Shaping a minibinder against a spirochete acylphosphatase

Our target is an acylphosphatase, an enzyme that hydrolyzes acyl phosphates. It comes from an unclassified member of the Spirochaetota, and the sequence may be just one domain of the protein.

Here is the target: MARRLILHGRVQGVCCRQYCSTYARNMGLSGAATNLYDGTVEVLLDTDDGIAIERYISALESNPRRVQFYGMIESIDSVDYTGAVRGDYRF

And here is the 78-residue minibinder we start from: SSRLIYDLEALLAEPSLVVLKSFERDGNRYIITQVDGEYYLANLDTGFVLPIRLESPDEIDPFLDDIDIAYVEEIRSQ

Modelled complex:
């Protein structure tokens, strides 16, 4: 069981996938980030640890380590995910 | 570092300057440089300089694939 996050806002062309990867690596999470055609970024996290997922979402929203990111995340949708964890930007 | 460089002439004058990559995008000439452990993206045609945070030179190409440089230059020049 994995988690699917959909990041809304100014999230493409602004180093968002690197941003997502950096926080995932800092937290020992594996997954992938993909630019979707509707302008959002999809993040698949290869974990079912709800506490880790919540900490990851909080980190993306607050950027406590001041990781390089030129955009703005306005909202994050979160749903359970049962497919293959693949994407354009693997971590 | 709090002493980041934002001026192209100042960047190019640094004695420790290393040019790690030279490329063209959208009609502009760019370089990726390192000065005293800090990385920079510079537009040689406009003079725009953007300090960038990379862990190593291996991250240059992934960074360039994930950035719309023209957009970032526009918002950072306001």
């Amino acid at each position: 069981m994995a988690r699917r996050l959909i990041l809304h806002g100014r999230v493409q062309g602004v180093c968002c996938r690197q941003y997502c990867s950096t926080y995932a690596r800092n937290m020992g999470l594996s997954g992938a980030a993909t630019n979707l055609y509707d302008g959002t970024v999809e993040v698949l996290l290869d974990t079912d640890d709800g506490i880790a997922i919540e900490r990851y979402i909080s980190a993306l929203e607050s950027n406590p380590r001041r990781v390089q990111f030129y955009g703005m995340i306005e909202s994050i949708d979160s749903v359970d995910y049962t497919g293959a964890v693949r994407g354009d930007y693997r971590f | 570092s709090s002493r980041l460089i934002y001026d192209l002439e100042a960047l190019l004058a640094e004695p420790s300057l290393v040019v790690l990559k030279s490329f063209e995008r959208d009609g502009n000439r760019y370089i990726i440089t390192q000065v005293d452990g800090e990385y920079y993206l510079a537009n040689l045609d406009t003079g725009f300089v953007l300090p960038i945070r990379l862990e190593s030179p291996d991250e240059i190409d992934p960074f360039l694939d994930d950035i719309d440089i023209a957009y970032v230059e526009e918002i950072r020049s306001q």

The site on the target has two parts. One runs from R10, on a strand, through the loop of Q12, G13, V14 and C15, into a helix bearing C16, R17 and Q18. The other is a loop carrying R66, V67, Q68 and Y70. The binder faces them with its fourth strand, its second and third helices, and the neighboring loops.

Every structure and outcome here is computed, and none is measured. In each trial we make one substitution in the best design so far, which we call the parent, and compare the two.

Trial 1. We begin with D66->V, in the binder's second helix. This aspartate forms a salt bridge with target R17, lies against C15 and R17, and hydrogen-bonds to the backbone of C16, R17 and Q18, while its own backbone pairs with that of V14 and C15. With valine there, the binder may well bind less avidly, by the prediction, so we keep the parent. The variant cannot be placed reliably on the target. The start of a helix exposes backbone NH groups that suit a carboxylate, and valine presumably fails because it offers them no partner.

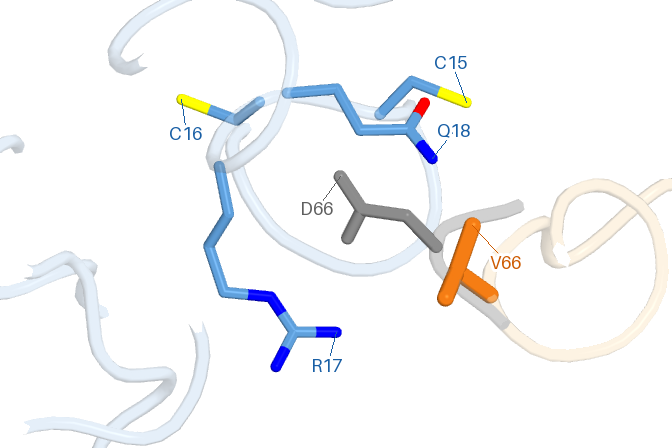
D66->V beside target C15, C16, R17 and Q18, with the old side chain gray, the new one orange and the target's residues blue. Only one of the repeated predictions is pictured each time, with dashes for its possible hydrogen bonds; a bond that most other predictions lack is treated as absent in the text.

Trial 2. Now take I69->P, at the start of the binder's third helix, where the isoleucine has no lasting contact with the target. The computed verdict is greatly improved binding, and this variant becomes the parent. The proline makes no lasting contact either, so the contacts do not explain the gain. One possibility is that proline, often comfortable in the first turn of a helix, stiffens the neighboring stretch that does meet the target.

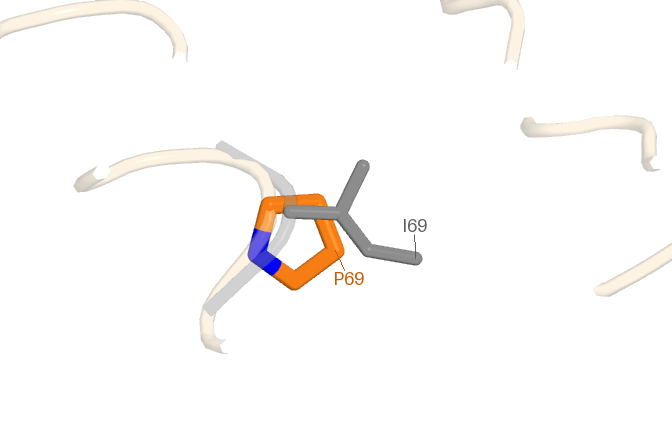
I69->P, with no target residue near enough to be drawn.

Trial 3. E59->D shortens an acidic side chain in the binder's second helix, one that does not regularly touch the target. Predicted affinity stays about level with the parent's, and we leave the substitution behind. The aspartate also stays clear of the target. Keeping the charge and trimming a methylene away from the interface probably changes too little to matter.

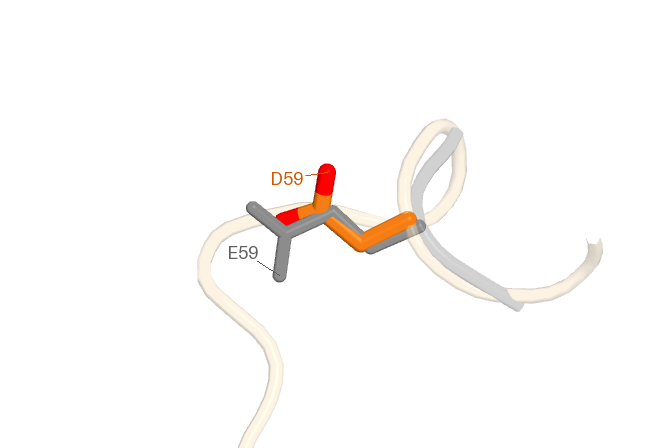
E59->D, with no target residue within drawing range.

Trial 4. We return to binder position 66 with D66->F. In this parent the aspartate still has its salt bridge to target R17, its hydrogen bonds to the backbone of R17 and Q18, and its main-chain pairing with V14 and C15. In the model, the substitution appears to impair binding severely, and the parent stands. No trustworthy arrangement of the complex emerges. A large nonpolar side chain does not rescue the position, which suggests that the missing ingredient is the carboxylate.

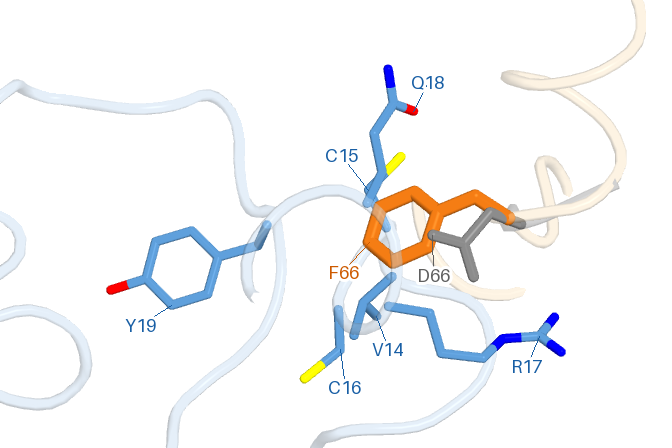
D66->F laid onto the parent's pose, among target V14, C15, C16, R17, Q18 and Y19.

Trial 5. Next door is I67->H, in the loop between the binder's second and third helices. The isoleucine rests against target C15 and Y70, bridging the two parts of the site. With histidine in place, predicted binding is much weaker than the parent's, and we keep isoleucine. The variant's position on the target is uncertain, so we have no new contacts to read. A flat, polar imidazole is probably a poor filler for a space that suits a branched hydrocarbon.

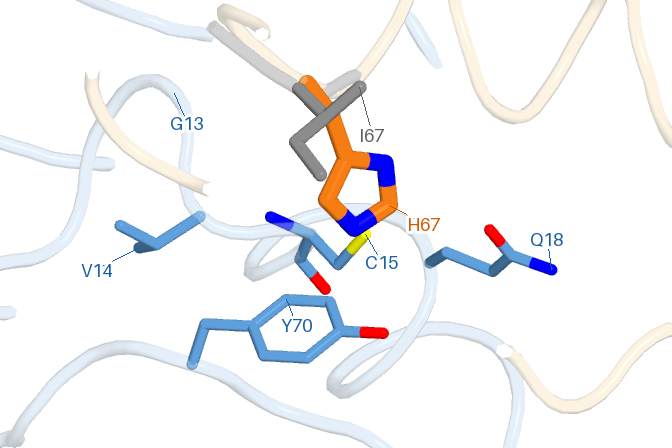
I67->H superimposed on the parent's pose, near target G13, V14, C15, Q18 and Y70.

Trial 6. R53->L falls in the loop after the binder's fourth strand. The arginine side chain hydrogen-bonds to the backbone of target R66, and its main chain bonds to target Q68. Here predicted affinity is diminished, and the parent stays. Leucine keeps the main-chain bond and nestles against Q68, but it has no donor to offer R66. The added packing apparently does not make up for that lost hydrogen bond.

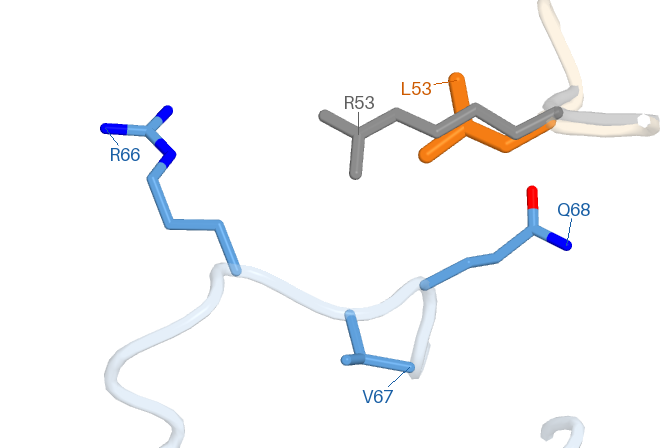
R53->L next to target R66, V67 and Q68.

Trial 7. F63->V replaces a ring in the binder's second helix that sits against target C15. With this change, the model says, the binder may well bind far less avidly, so we do not take it forward. Valine touches target Q18 and no longer reaches C15. The likely cost is the loss of a broad aromatic surface against the cysteine, and valine's modest helix propensity may add to it.

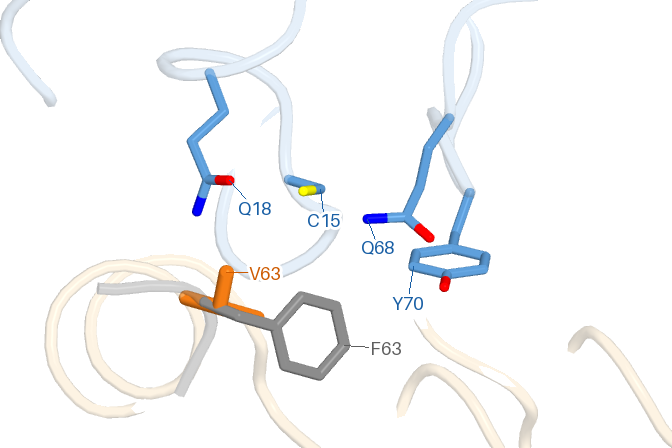
F63->V with target C15, Q18, Q68 and Y70.

Trial 8. Let us move to the binder's third helix for V72->R. The valine leans on target Y70. The predicted verdict is sharply reduced binding, and the parent is unchanged. The modelling finds no convincing way to seat this variant. Arginine can stack on tyrosine in other settings, but here a long, charged side chain probably cannot fit where a compact nonpolar one does.

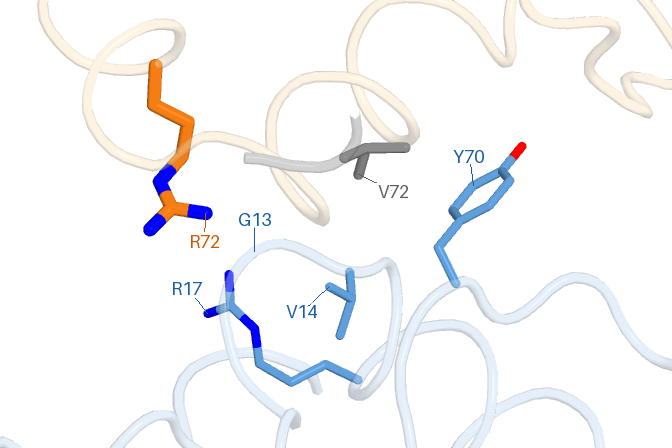
V72->R laid onto the parent's pose, with target G13, V14, R17 and Y70.

Trial 9. One turn along the same helix comes I75->W. The isoleucine only grazes target R10, V14 and Y70. Computed affinity decreases relative to the parent, which we keep. Yet the tryptophan lies against target R10 and M72 and hydrogen-bonds to the backbone of Y70. These added contacts do not explain the decline. Perhaps accommodating the indole disturbs the fit elsewhere; in any case, touching more of the target does not guarantee a better design.

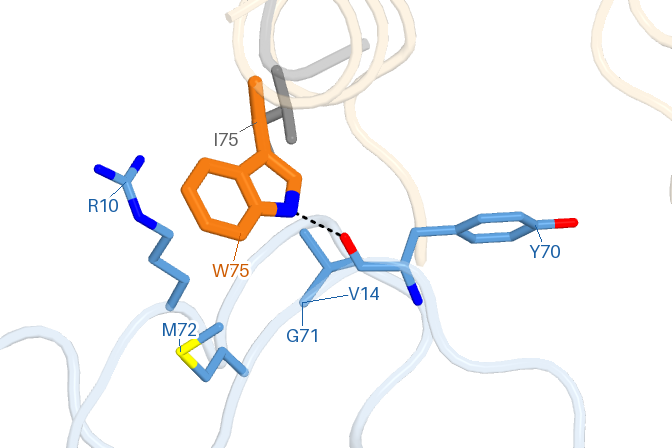
I75->W among target R10, V14, Y70, G71 and M72.

Trial 10. R53->P revisits the binder arginine that bonds to the backbone of target R66 and, through its main chain, to Q68. The substitution appears, in the prediction, to impair binding, and arginine stays. Proline makes contact with Q68 but forms neither hydrogen bond, as we might expect of a residue with no backbone NH and no side-chain donor. It shares with leucine the loss of the R66 bond, which points to that bond as a common cause.

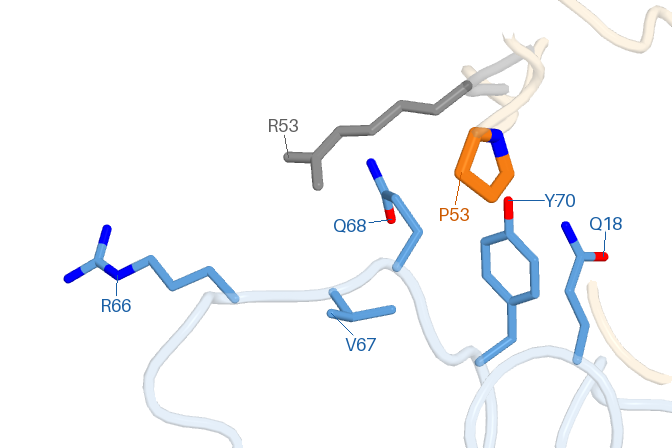
R53->P near target Q18, R66, V67, Q68 and Y70.

Trial 11. I75->E puts a charge where the binder's isoleucine brushes target R10, V14 and Y70. With glutamate in place, modelled binding is far weaker than the parent's, and we drop the variant. The glutamate does form a salt bridge with R10. An exposed ion pair may earn little, though, and a carboxylate near V14 and Y70 may be costly to desolvate. Taken with the tryptophan, this suggests that a medium-sized aliphatic side chain suits the spot.

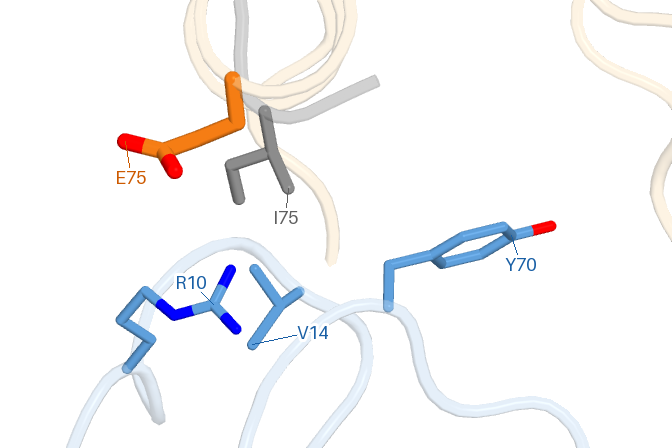
I75->E beside target R10, V14 and Y70.

Trial 12. We try D66->V again, now in the parent carrying P69, where the binder's aspartate pairs with target R17 and bonds to the backbone at the start of that helix. Predicted affinity is greatly diminished, and the aspartate remains. Once more, no dependable model of the complex results. Whatever P69 contributes, it does not seem to replace this polar anchor.

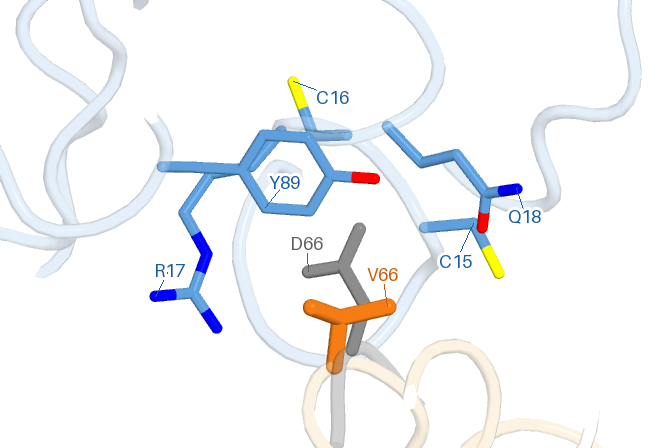
D66->V placed on the parent's pose, with target C15, C16, R17, Q18 and Y89.

Trial 13. D65->K reverses a charge in the binder's second helix, at a residue that meets target R17 only through a main-chain hydrogen bond. On the computed evidence, the binder may well bind much less avidly, so we stay with the parent. Lysine keeps that same bond, and the contacts therefore offer no explanation. Longer-range electrostatics might, since a positive charge now stands in the neighborhood of R17.

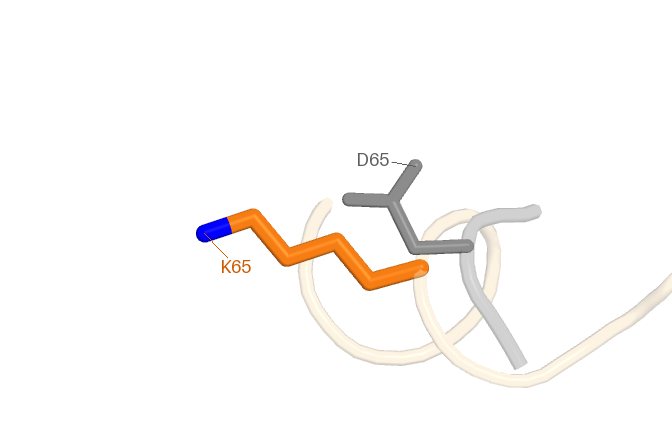
D65->K, with no target residue close enough to appear.

Trial 14. R76->V lies near the end of the binder's third helix, where the arginine lies against target Y70. The verdict from the model is improved binding, and we have a new parent, carrying P69 and V76. Valine only just reaches Y70, so extra contact cannot be the reason. Shedding a flexible, positive side chain opposite an arginine-bearing site may help, but that is an inference.

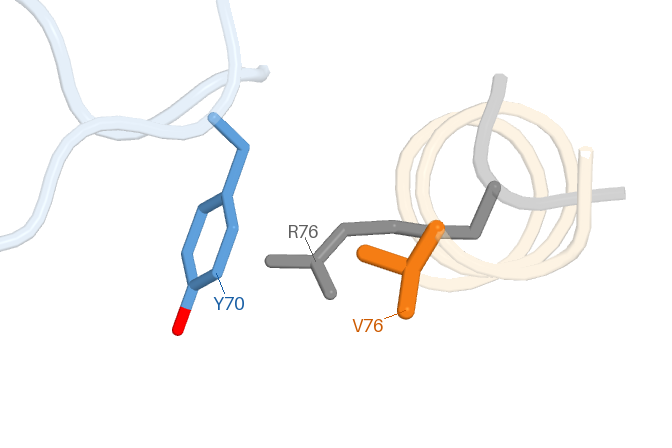
R76->V and target Y70.

Trial 15. F63->Y adds a hydroxyl to the binder ring that rests on target C15. Predicted affinity increases over the parent, and Y63 is carried forward with P69 and V76. The tyrosine keeps C15 and now also packs against target Y70 and hydrogen-bonds to it. Binder I67 picks up contact with C15 too, as it had in earlier models. Recall that valine gives up the ring and fares poorly. Tyrosine keeps it and probably gains by tying the two parts of the site together.

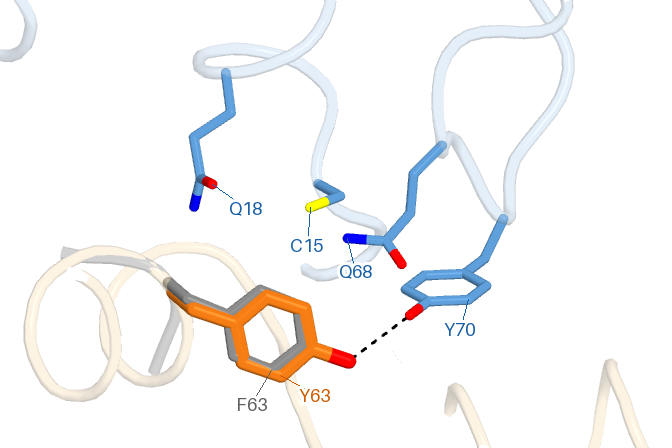
F63->Y among target C15, Q18, Q68 and Y70.

Trial 16. S22->E is on the binder's first strand, where the serine has no persistent contact with the target. It appears to have essentially no effect on predicted binding, and we keep the parent. The glutamate finds no partner on the target either. So adding negative charge does not automatically help, and its location presumably matters.

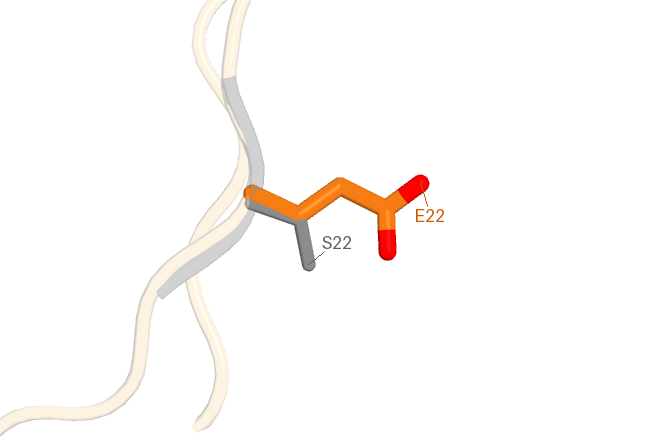
S22->E, with no target residue near enough to show.

Trial 17. L50->F enlarges a residue on the binder's fourth strand that presses against target Y70. With phenylalanine in place, computed binding is much weaker than the parent's, and leucine stays. The new ring still touches Y70, and binder I75 gains contact with target R10, so lost contact is not the explanation. Y70 is already surrounded by binder Y63, I67 and V72, and a larger, stiffer neighbor may crowd that arrangement.

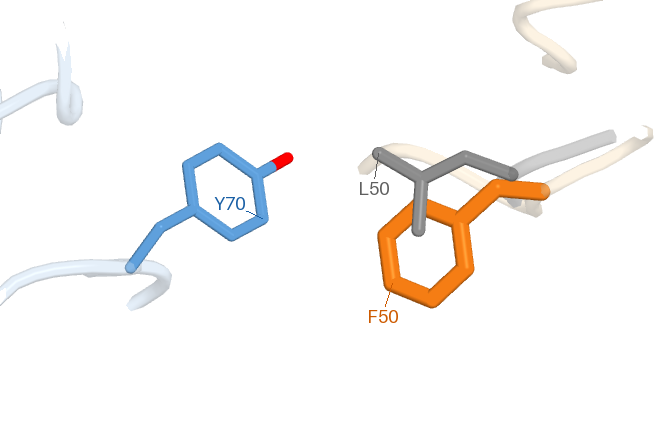
L50->F against target Y70.

Trial 18. R53->M offers a long, uncharged side chain in place of the binder arginine, which bonds to the backbone of target R66 and both bonds to and lies against Q68. Predicted affinity falls steeply, and the parent is retained. Methionine keeps the Q68 contacts and adds a main-chain bond to target Q18, but loses R66. Elsewhere, binder P51, P62 and D68 gain contacts with target Q68, Y89 and G13, respectively, while binder Y63 and I67 both lose hold of Y70. The binder seems to shift. Leucine, proline and methionine all lack the R66 bond, which may help set its orientation.

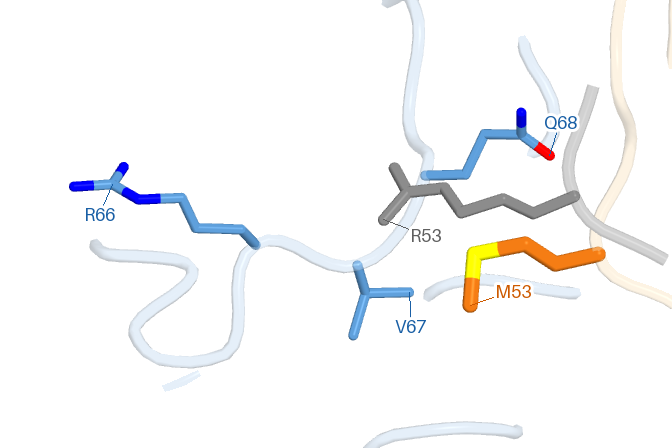
R53->M alongside target R66, V67 and Q68.

Trial 19. Y71->L removes a ring from the binder's third helix, where it covers target V14. With leucine, the prediction runs, the binder may well bind far less avidly, and we keep tyrosine. The variant has no reliably defined place on the target. Being hydrophobic is apparently not enough here, and the reach and flat face of the ring may be what V14 needs.

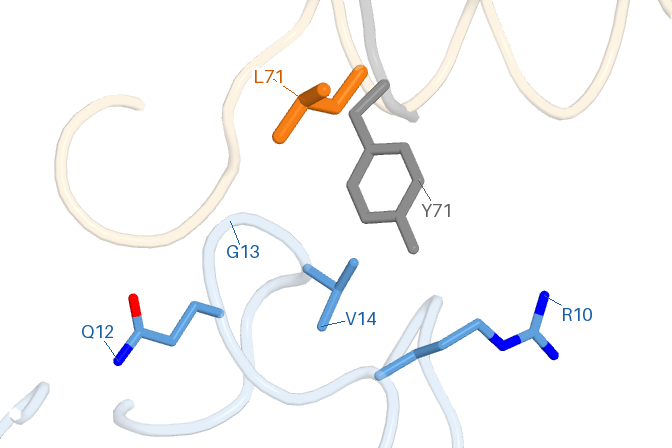
Y71->L overlaid on the parent's pose, near target R10, Q12, G13 and V14.

The best design overall is the one from trial 15, combining I69->P, R76->V and F63->Y. Its interface is modelled with confidence, and it is predicted to bind far better than the starting design.

Here is its sequence: SSRLIYDLEALLAEPSLVVLKSFERDGNRYIITQVDGEYYLANLDTGFVLPIRLESPDEIDPYLDDIDPAYVEEIVSQ

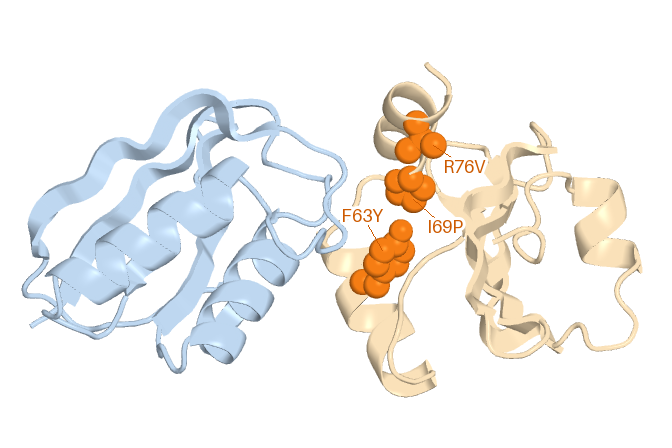
The whole final complex, with the target pale blue, the binder pale orange and the side chains that differ from the start as orange spheres.

So what does this target want from a binder? First, the predictions favor two polar anchors. Aspartate at binder position 66 meets the start of the target's helix and pairs with R17, supported by main-chain bonds from binder P62, D65, D66 and D68 along target G13 to Q18. Arginine at binder position 53 reaches the backbone of target R66.

Second, they favor a closely fitted nonpolar setting for target Y70, made of leucine at binder position 50, isoleucine at 67 and valine at 72, with tyrosine at 63 spanning C15 and Y70 and adding a hydrogen bond. Target V14 is best served by the tyrosine at binder position 71. Around the edge, they favor proline at binder position 69, isoleucine at 75 and valine at 76, although direct contacts explain little of this.

Finally, they count against nonpolar replacements for either anchor, giving up the rings at binder positions 63 and 71, extra bulk at 50 or 75, polar or charged side chains at 67, 72 or 75, and a positive charge at 65. In these models, a new contact seems to pay only when the existing fit survives it.